Editing a minibinder against a Cephaloticoccus response regulator

A tryptophan stands out at one end of this site on a response regulator transcription factor from Cephaloticoccus sp. The rest is mostly helical, with alanines and leucines set among polar side chains. All structures and binding effects here are computed predictions, not experimental results.

Target sequence: MLSFGSESKSVAAPATLAPTMSWRDFSASAAINAPLLEKLSPAEQAVALQLAQGLSNAEIARVLGKSKFTVKSQVSSILIKLGVASRTKLIVLLR

Starting binder, 82 residues in three helices: QSKVEEAARIIVSAFRIFREIAERAERGEISIREAIRLMEEVLRRARDGIIRLFPNSRQREIMLSNLRRDEAFVRQLKREVQ

Predicted structure:
Amino acid sequence: MLSFGSESKSVAAPATLAPTMSWRDFSASAAINAPLLEKLSPAEQAVALQLAQGLSNAEIARVLGKSKFTVKSQVSSILIKLGVASRTKLIVLLR
Amino acid sequence: QSKVEEAARIIVSAFRIFREIAERAERGEISIREAIRLMEEVLRRARDGIIRLFPNSRQREIMLSNLRRDEAFVRQLKREVQ
């Protein structure tokens, strides 16, 4: 059983729009993760946006004009700040 | 500071405003057609900001790609209210 939030309240509201407008449709957008991204510094946000696209640290470094070591450090910081155990879980969380 | 950091701020701000617009529409505070207009305006402003930051078309396209899912969402929404 999936819903928004694990302690979610009643979801009777999902039928408020034409059959296609729901939080399911909205959750297909990257915008659903804005609250998580707002916890990060602007530098970390730049890295997290590229992580969400599945880029490697080397690819992120090239795209952002940073060293690979800086990117690795920033990925580690993001994991800590968001309380996420792994890069793979972070990517899923940000999609 | 850097153009990349400024672009990230623009993109994350656009994501927040998108979420707010969708929530207002869900609560019935604005119509779906008005939500579409507002979302298109958010995307336009974000794209313009990224274009101003990155005169190089390659780096610009990389940053713009972060908006592609939101753009697709709006296109799908427009098809459904036709």

Every edit is to the binder. Each mutant is built on and compared with the baseline, the best design so far.

Ala8→Gly removes a first-helix methyl group that rests on target Gln45 and Ala46. Honestly, the mutant looks like a large step backward in predicted binding. It cannot be placed reliably on the target. Glycine probably leaves a gap and weakens the helix.

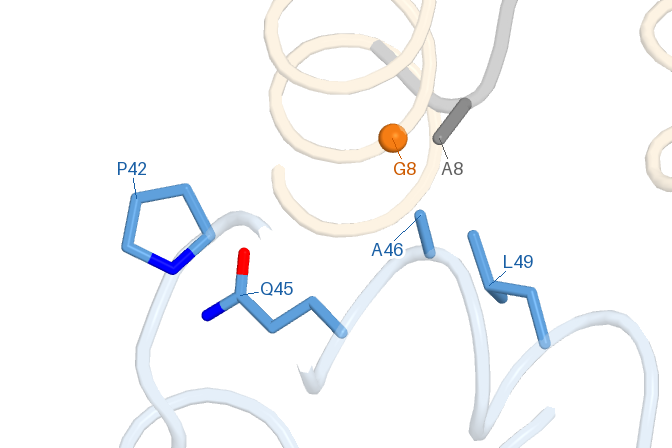
Ala8→Gly near target Pro42, Gln45, Ala46 and Leu49, with the old side chain gray, the new one orange and target residues blue. Dashes in these pictures mark polar contacts in a single prediction; a bond that most other predictions lack is treated as absent in the text.

Phe15→Val/Ala22→Glu changes two first-helix residues: Phe15 lies against target Ala31, Leu37 and Leu49, and Ala22 against target Trp23 and Phe26. The takeaway is that predicted binding deteriorates sharply. No dependable pose emerges. Valine may be too short, or glutamate ill suited to aromatic neighbors.

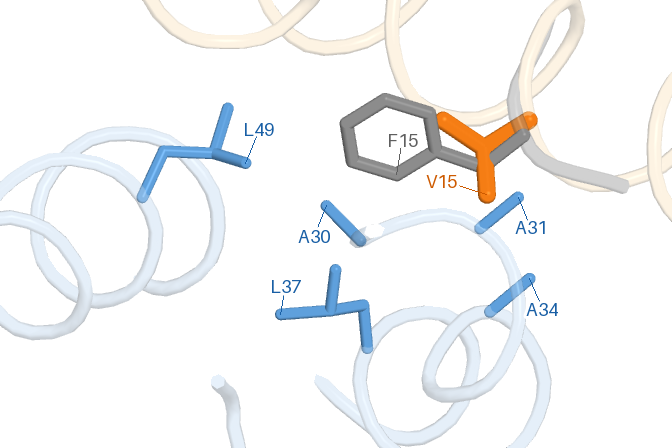
Phe15→Val, overlaid on the earlier pose, near target Ala31, Leu37 and Leu49.

Ala8→Val/Phe15→Arg replaces the alanine on target Gln45 and Ala46 and the ring on target Ala31, Leu37 and Leu49. With both present, the binder's grip is expected to hold about steady, and the baseline stays. Val8 also reaches target Leu49, while Arg15 only grazes its neighbors. The pose shifts, trading contacts near the binder's N-terminus for others toward target Trp23, so gains and losses may cancel.

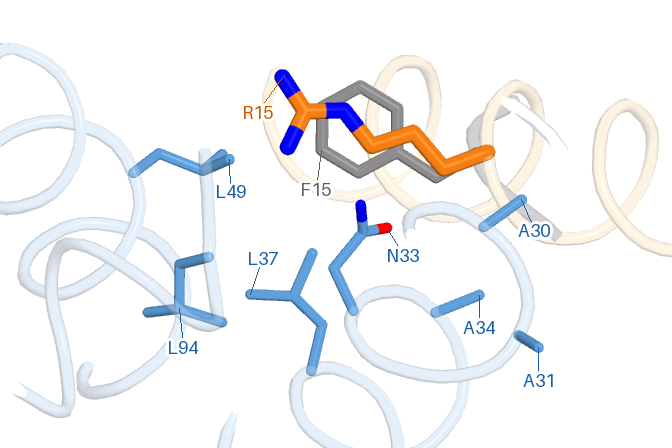
Phe15→Arg near target Asn33, Ala34, Leu37, Leu49 and Leu94.

Glu5→Ile/Val12→Ala alters the first helix where Glu5 meets target Pro42 and Ala43 and Val12 meets target Leu37 and Gln45. In the modelled complex, the mutant is predicted to bind far less favorably than the baseline. Its placement is uncertain. Lost hydrophobic bulk at position 12 is a plausible cause, but Ile5 could also contribute.

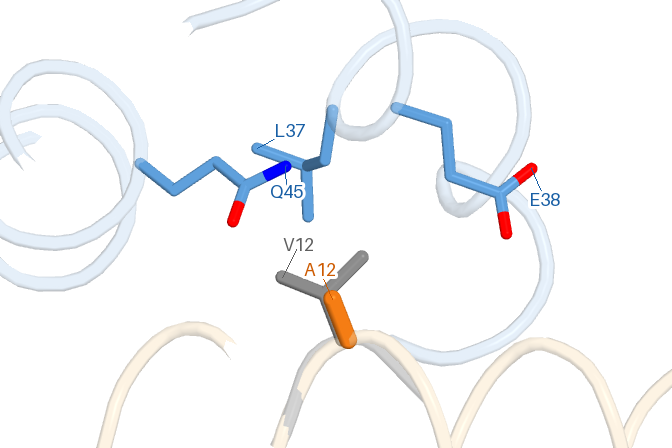
Val12→Ala, overlaid on the earlier pose, near target Leu37, Glu38 and Gln45.

Arg9→Gln swaps a first-helix residue that leans on target Pro42. With it in place, predicted binding rises, and this mutant becomes the baseline. Gln9 touches the same proline, so the contacts do not explain the gain. A shorter, neutral side chain may simply sit more comfortably there.

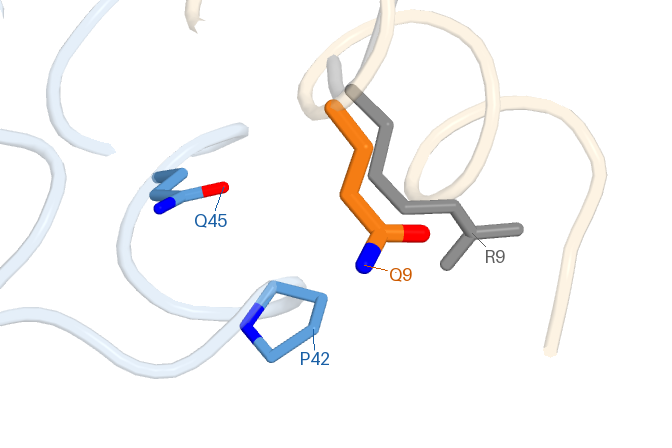
Arg9→Gln near target Pro42 and Gln45.

Ile11→Trp enlarges a first-helix side chain that sits against target Leu49. The computed call on binding is strongly unfavorable. The model finds no convincing arrangement, probably because the indole is too bulky for this space.

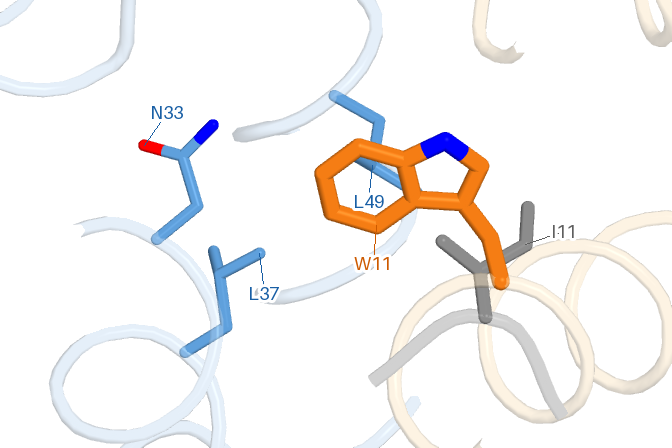
Ile11→Trp near target Asn33, Leu37 and Leu49.

Ile11→Val/Phe15→Gln changes two residues that touch target Leu49, with Phe15 also on target Leu37. Honestly, the modelled mutant looks like a big step backward. Val11 keeps its contact, but Gln15 only brushes the leucines and target Asn33. Both edits remove hydrophobic surface, and either could be responsible.

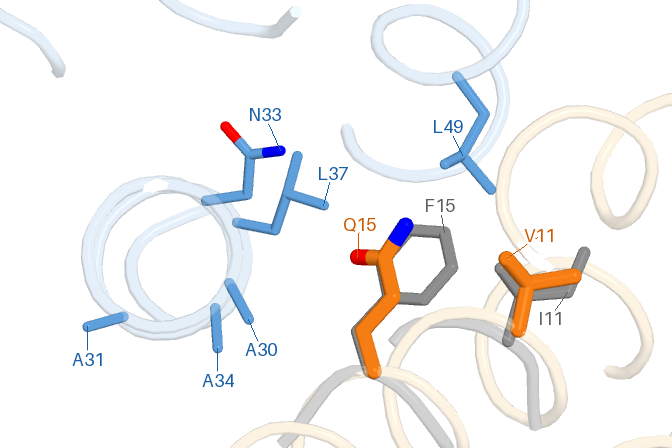
Ile11→Val/Phe15→Gln near target Asn33, Leu37 and Leu49.

Phe15→Lys puts a flexible, charged chain in place of the ring on target Leu37 and Leu49. Here the takeaway is that predicted binding improves greatly, and Lys15 joins the baseline. It touches only target Leu37. The pose shifts: binder Arg19 settles onto target Ala30, Ala31 and Ala34, while binder Ser65 loses its hydrogen bond to target Gln53. Lysine may allow better seating, with its methylenes covering the leucine and its charge facing water.

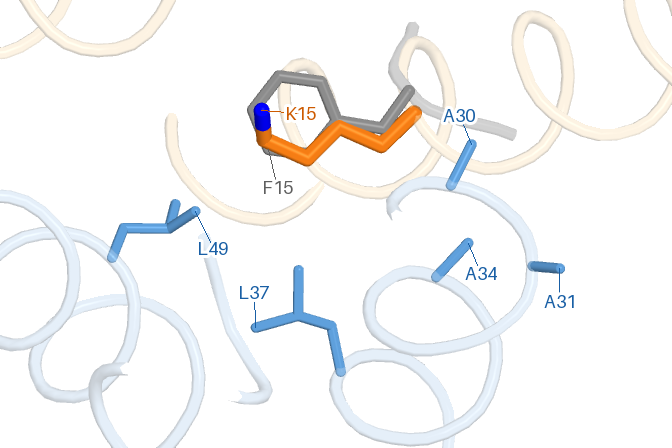
Phe15→Lys near target Ala30, Ala31, Ala34, Leu37 and Leu49.

Arg16→Thr/Asn66→Asp replaces the first-helix arginine that forms a salt bridge with target Glu38 and a third-helix asparagine that skims target Leu49, Gln50 and Gln53. Given these edits, the binder's hold is expected to loosen greatly. Thr16 hydrogen bonds to target Glu38 and Asp66 to target Gln53, but the pose moves and binder Arg19 leaves target Ala30 and Ala31. The new bonds probably cannot make up for the lost charge pair and packing.

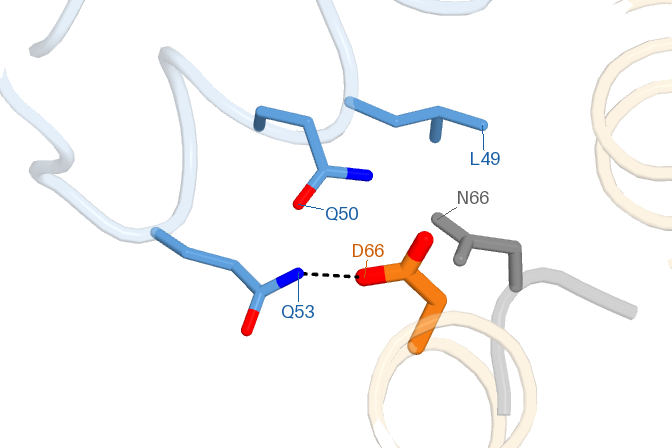
Asn66→Asp near target Leu49, Gln50 and Gln53.

Ala35→Glu/Leu77→Gln changes two neighbors of target Trp23: Ala35 in the second helix just reaches it, and Leu77 in the third rests on it. The mutant is predicted to bind less favorably than the baseline. Both new residues touch the tryptophan, and Glu35 hydrogen bonds to it, but binder Arg19 loses target Ala30 and Ala34. The indole may prefer nonpolar surroundings.

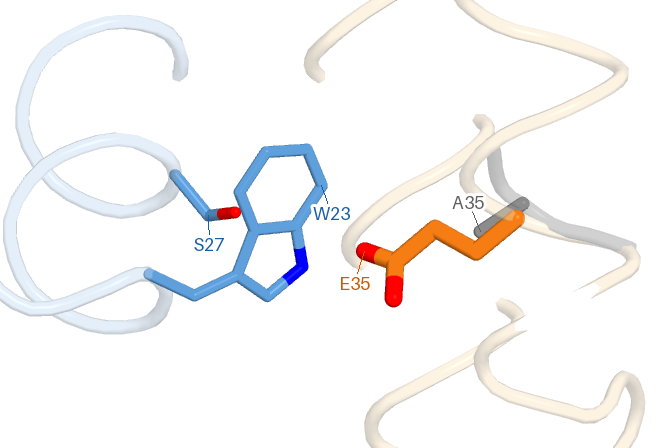
Ala35→Glu near target Trp23 and Ser27, with the old binder overlaid on the new pose.

Ser65→Arg/Asn66→Ala edits two third-helix residues in slight contact with target Gln53, with Asn66 also near target Leu49 and Gln50. With the pair in place, computed binding rises, and both are carried forward. Arg65 still only grazes the glutamine, while Ala66 fits against target Leu49 and binder Phe73 gains target Ser22. A helix-friendly methyl group beside a leucine could explain this, although neither edit is tested alone.

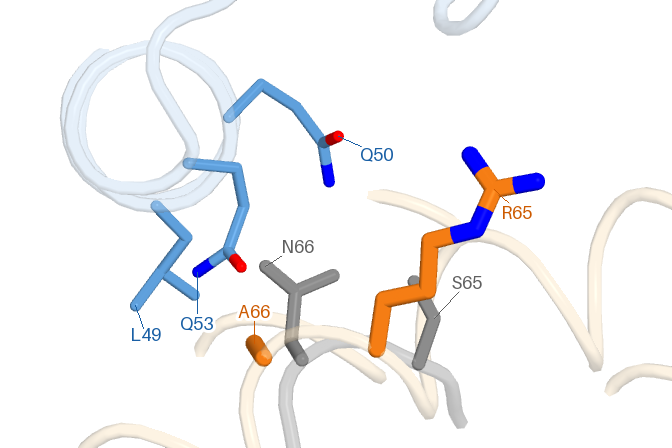
Ser65→Arg/Asn66→Ala near target Leu49, Gln50 and Gln53.

Arg58→Glu reverses the charge of a third-helix residue with no lasting target contact. The predicted effect on binding is neutral, so the baseline stays. Glu58 has no steady partner either, which probably explains the indifference.

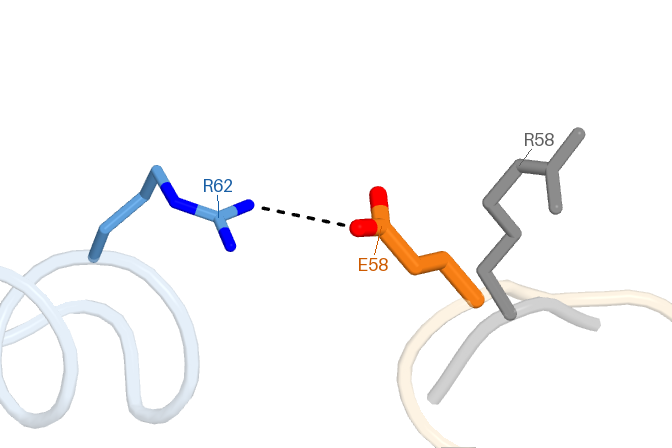
Arg58→Glu with target Arg62.

Ile62→Ala trims a third-helix residue lying on target Val63. Honestly, the prediction looks like a wash, and Ile62 stays. Ala62 still touches the valine, and its backbone hydrogen bonds to target Gln50. Bulk seems dispensable here, or the new bond compensates.

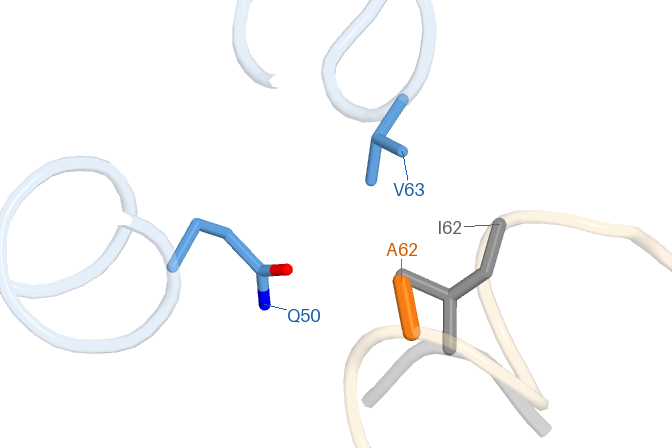
Ile62→Ala near target Gln50 and Val63.

Arg19→Ala/Ile32→Glu replaces the first-helix arginine spread over target Ala30, Ala31, Ala34 and Pro35 and a second-helix isoleucine on target Trp23. The takeaway is that modelled binding deteriorates. Ala19 reaches only target Ala30, while Glu32 keeps the tryptophan contact and adds a hydrogen bond to it. Uncovering the alanine patch and placing a charge by the indole could each cost something.

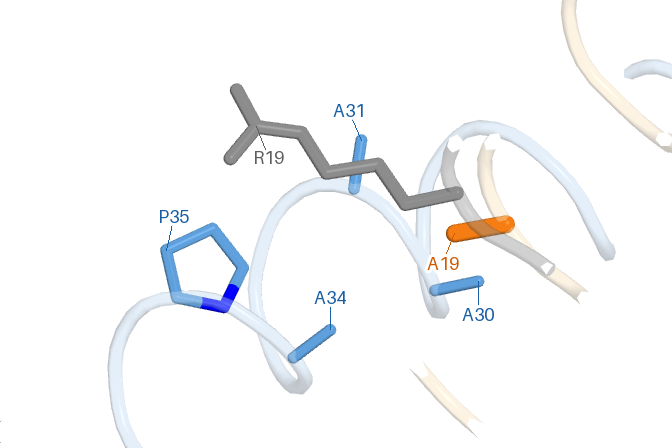
Arg19→Ala near target Ala30, Ala31, Ala34 and Pro35.

Ile11→Val/Ile32→Glu changes the isoleucines on target Leu49 and Trp23, respectively. Provided both edits are present, the predicted hold loosens greatly. Both contacts persist and Glu32 again makes its hydrogen bond, though binder Arg19 loses target Ala34. These small changes hardly explain so large a drop. Val11 has now appeared in two large losses, which casts suspicion on it without isolating it.

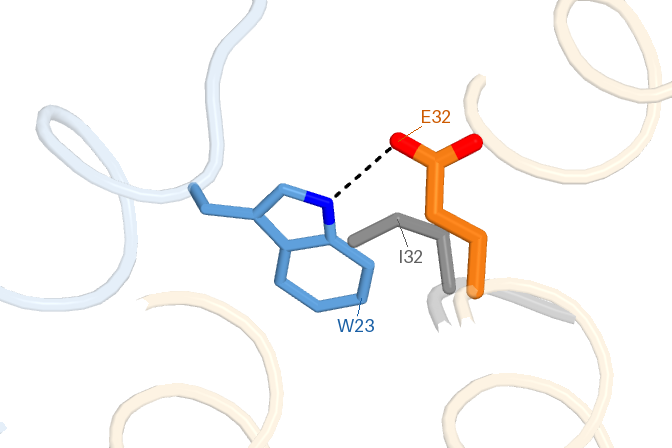
Ile32→Glu beside target Trp23, with the old binder overlaid on the new pose.

Glu26→Met replaces a first-helix residue that hydrogen bonds to target Ser27. In the modelled complex, this mutant is expected to bind less favorably than the baseline. Met26 lies against target Trp23 and Ser27, but the pose shifts and binder Arg19, Ala22 and Phe73 each lose a contact. The hydrogen bond may help keep this end of the helix in position.

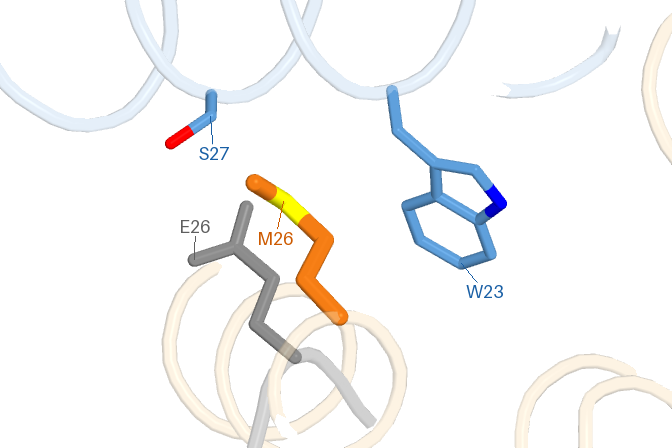
Glu26→Met near target Trp23 and Ser27, with the old binder overlaid on the new pose.

Val12→Gln/Ala66→Ile enlarges the valine on target Leu37 and Gln45 and the alanine on target Leu49. With these in place, predicted binding falls steeply. No trustworthy pose is found. Glutamine may be too polar beside the leucine, or isoleucine too large for its spot.

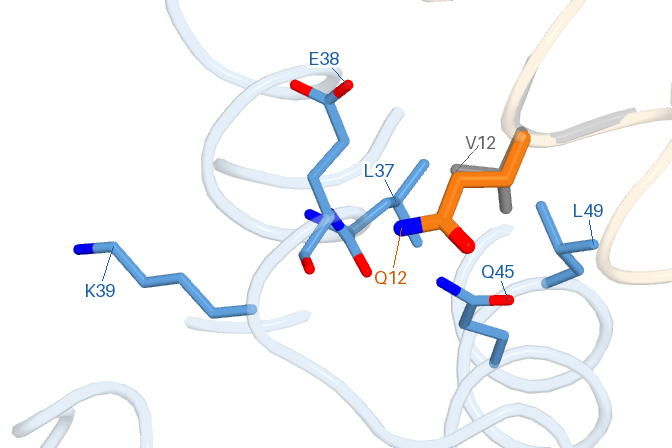
Val12→Gln, overlaid on the earlier pose, near target Leu37, Glu38 and Gln45.

Ala8→Thr/Arg65→Gln changes the alanine on target Gln45 and Ala46 and the arginine grazing target Gln53. The computed verdict on binding is strongly unfavorable, and the binder's position becomes uncertain. Similarly sized valine was tolerated at position 8 in an earlier pair, so threonine's hydroxyl is a likelier problem than its bulk. Losing Arg65 may also matter.

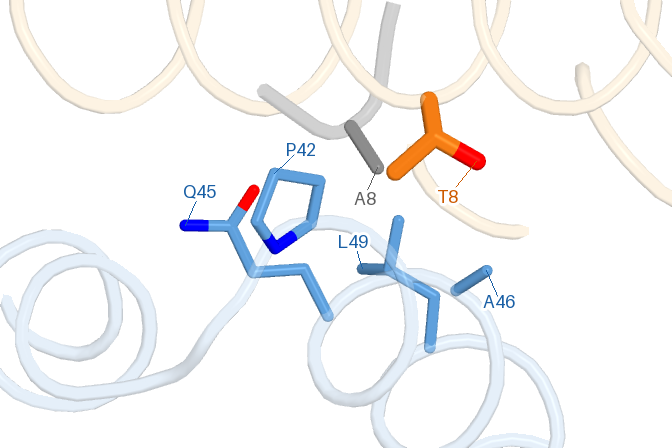
Ala8→Thr near target Pro42, Gln45, Ala46 and Leu49.

Lys15→Gln shortens and neutralizes a side chain that now only brushes target Ala34, Leu37 and Leu49. Honestly, this looks like a large step backward in predicted binding. The mutant has no reliable pose, which the lysine's light contacts do not explain. Length or positive charge may matter, consistent with arginine being tolerated in a pair while the valine and glutamine mutants fare badly.

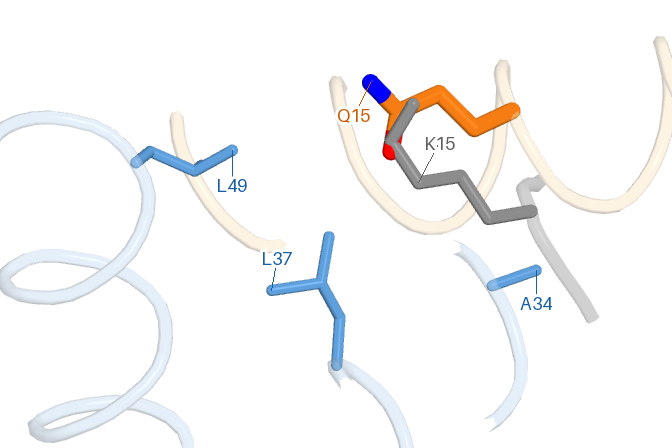
Lys15→Gln near target Ala34, Leu37 and Leu49.

The best design overall carries Arg9→Gln/Phe15→Lys/Ser65→Arg/Asn66→Ala. It is predicted to bind far better than the start, with a confidently modelled interface.

Final binder: QSKVEEAAQIIVSAKRIFREIAERAERGEISIREAIRLMEEVLRRARDGIIRLFPNSRQREIMLRALRRDEAFVRQLKREVQ

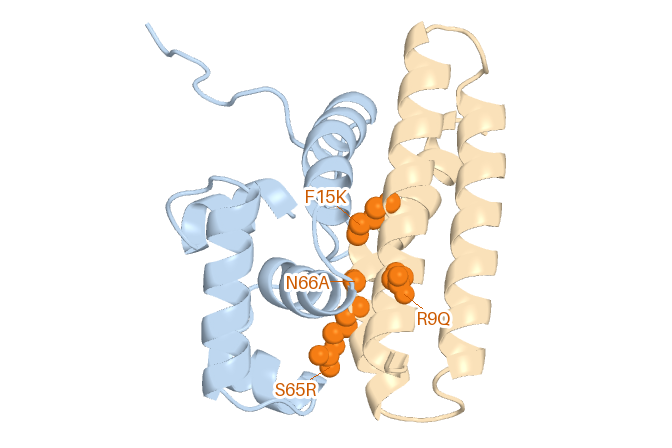
The whole final complex, with the target pale blue, the binder pale orange and side chains that differ from the start as orange spheres.

The predictions favor a closely fitted first helix. Binder Ala8 suits target Gln45 and Ala46, and Ile11 and Val12 supply medium-sized hydrophobic groups for target Leu49 and Leu37. Glutamine is preferred to arginine at binder position 9, and lysine to phenylalanine or glutamine at 15. Paired edits also support keeping binder Arg16 for its salt bridge with target Glu38, Arg19 across the target's alanine patch, and Arg65 with a small Ala66 in the third helix.

Around target Trp23 and Phe26, the favored design is mostly nonpolar, using binder Ala22, Ile32, Met39, Phe73 and Leu77, with Glu26 hydrogen bonding to target Ser27. Binder positions 58 and 62 appear tolerant. The predictions argue against glycine at 8, tryptophan at 11 and methionine at 26. Less certainly, because these edits come in pairs, they also argue against shrinking 11 or 12, making 8 or 12 polar, and adding glutamates beside the target's tryptophan, even when they form a hydrogen bond.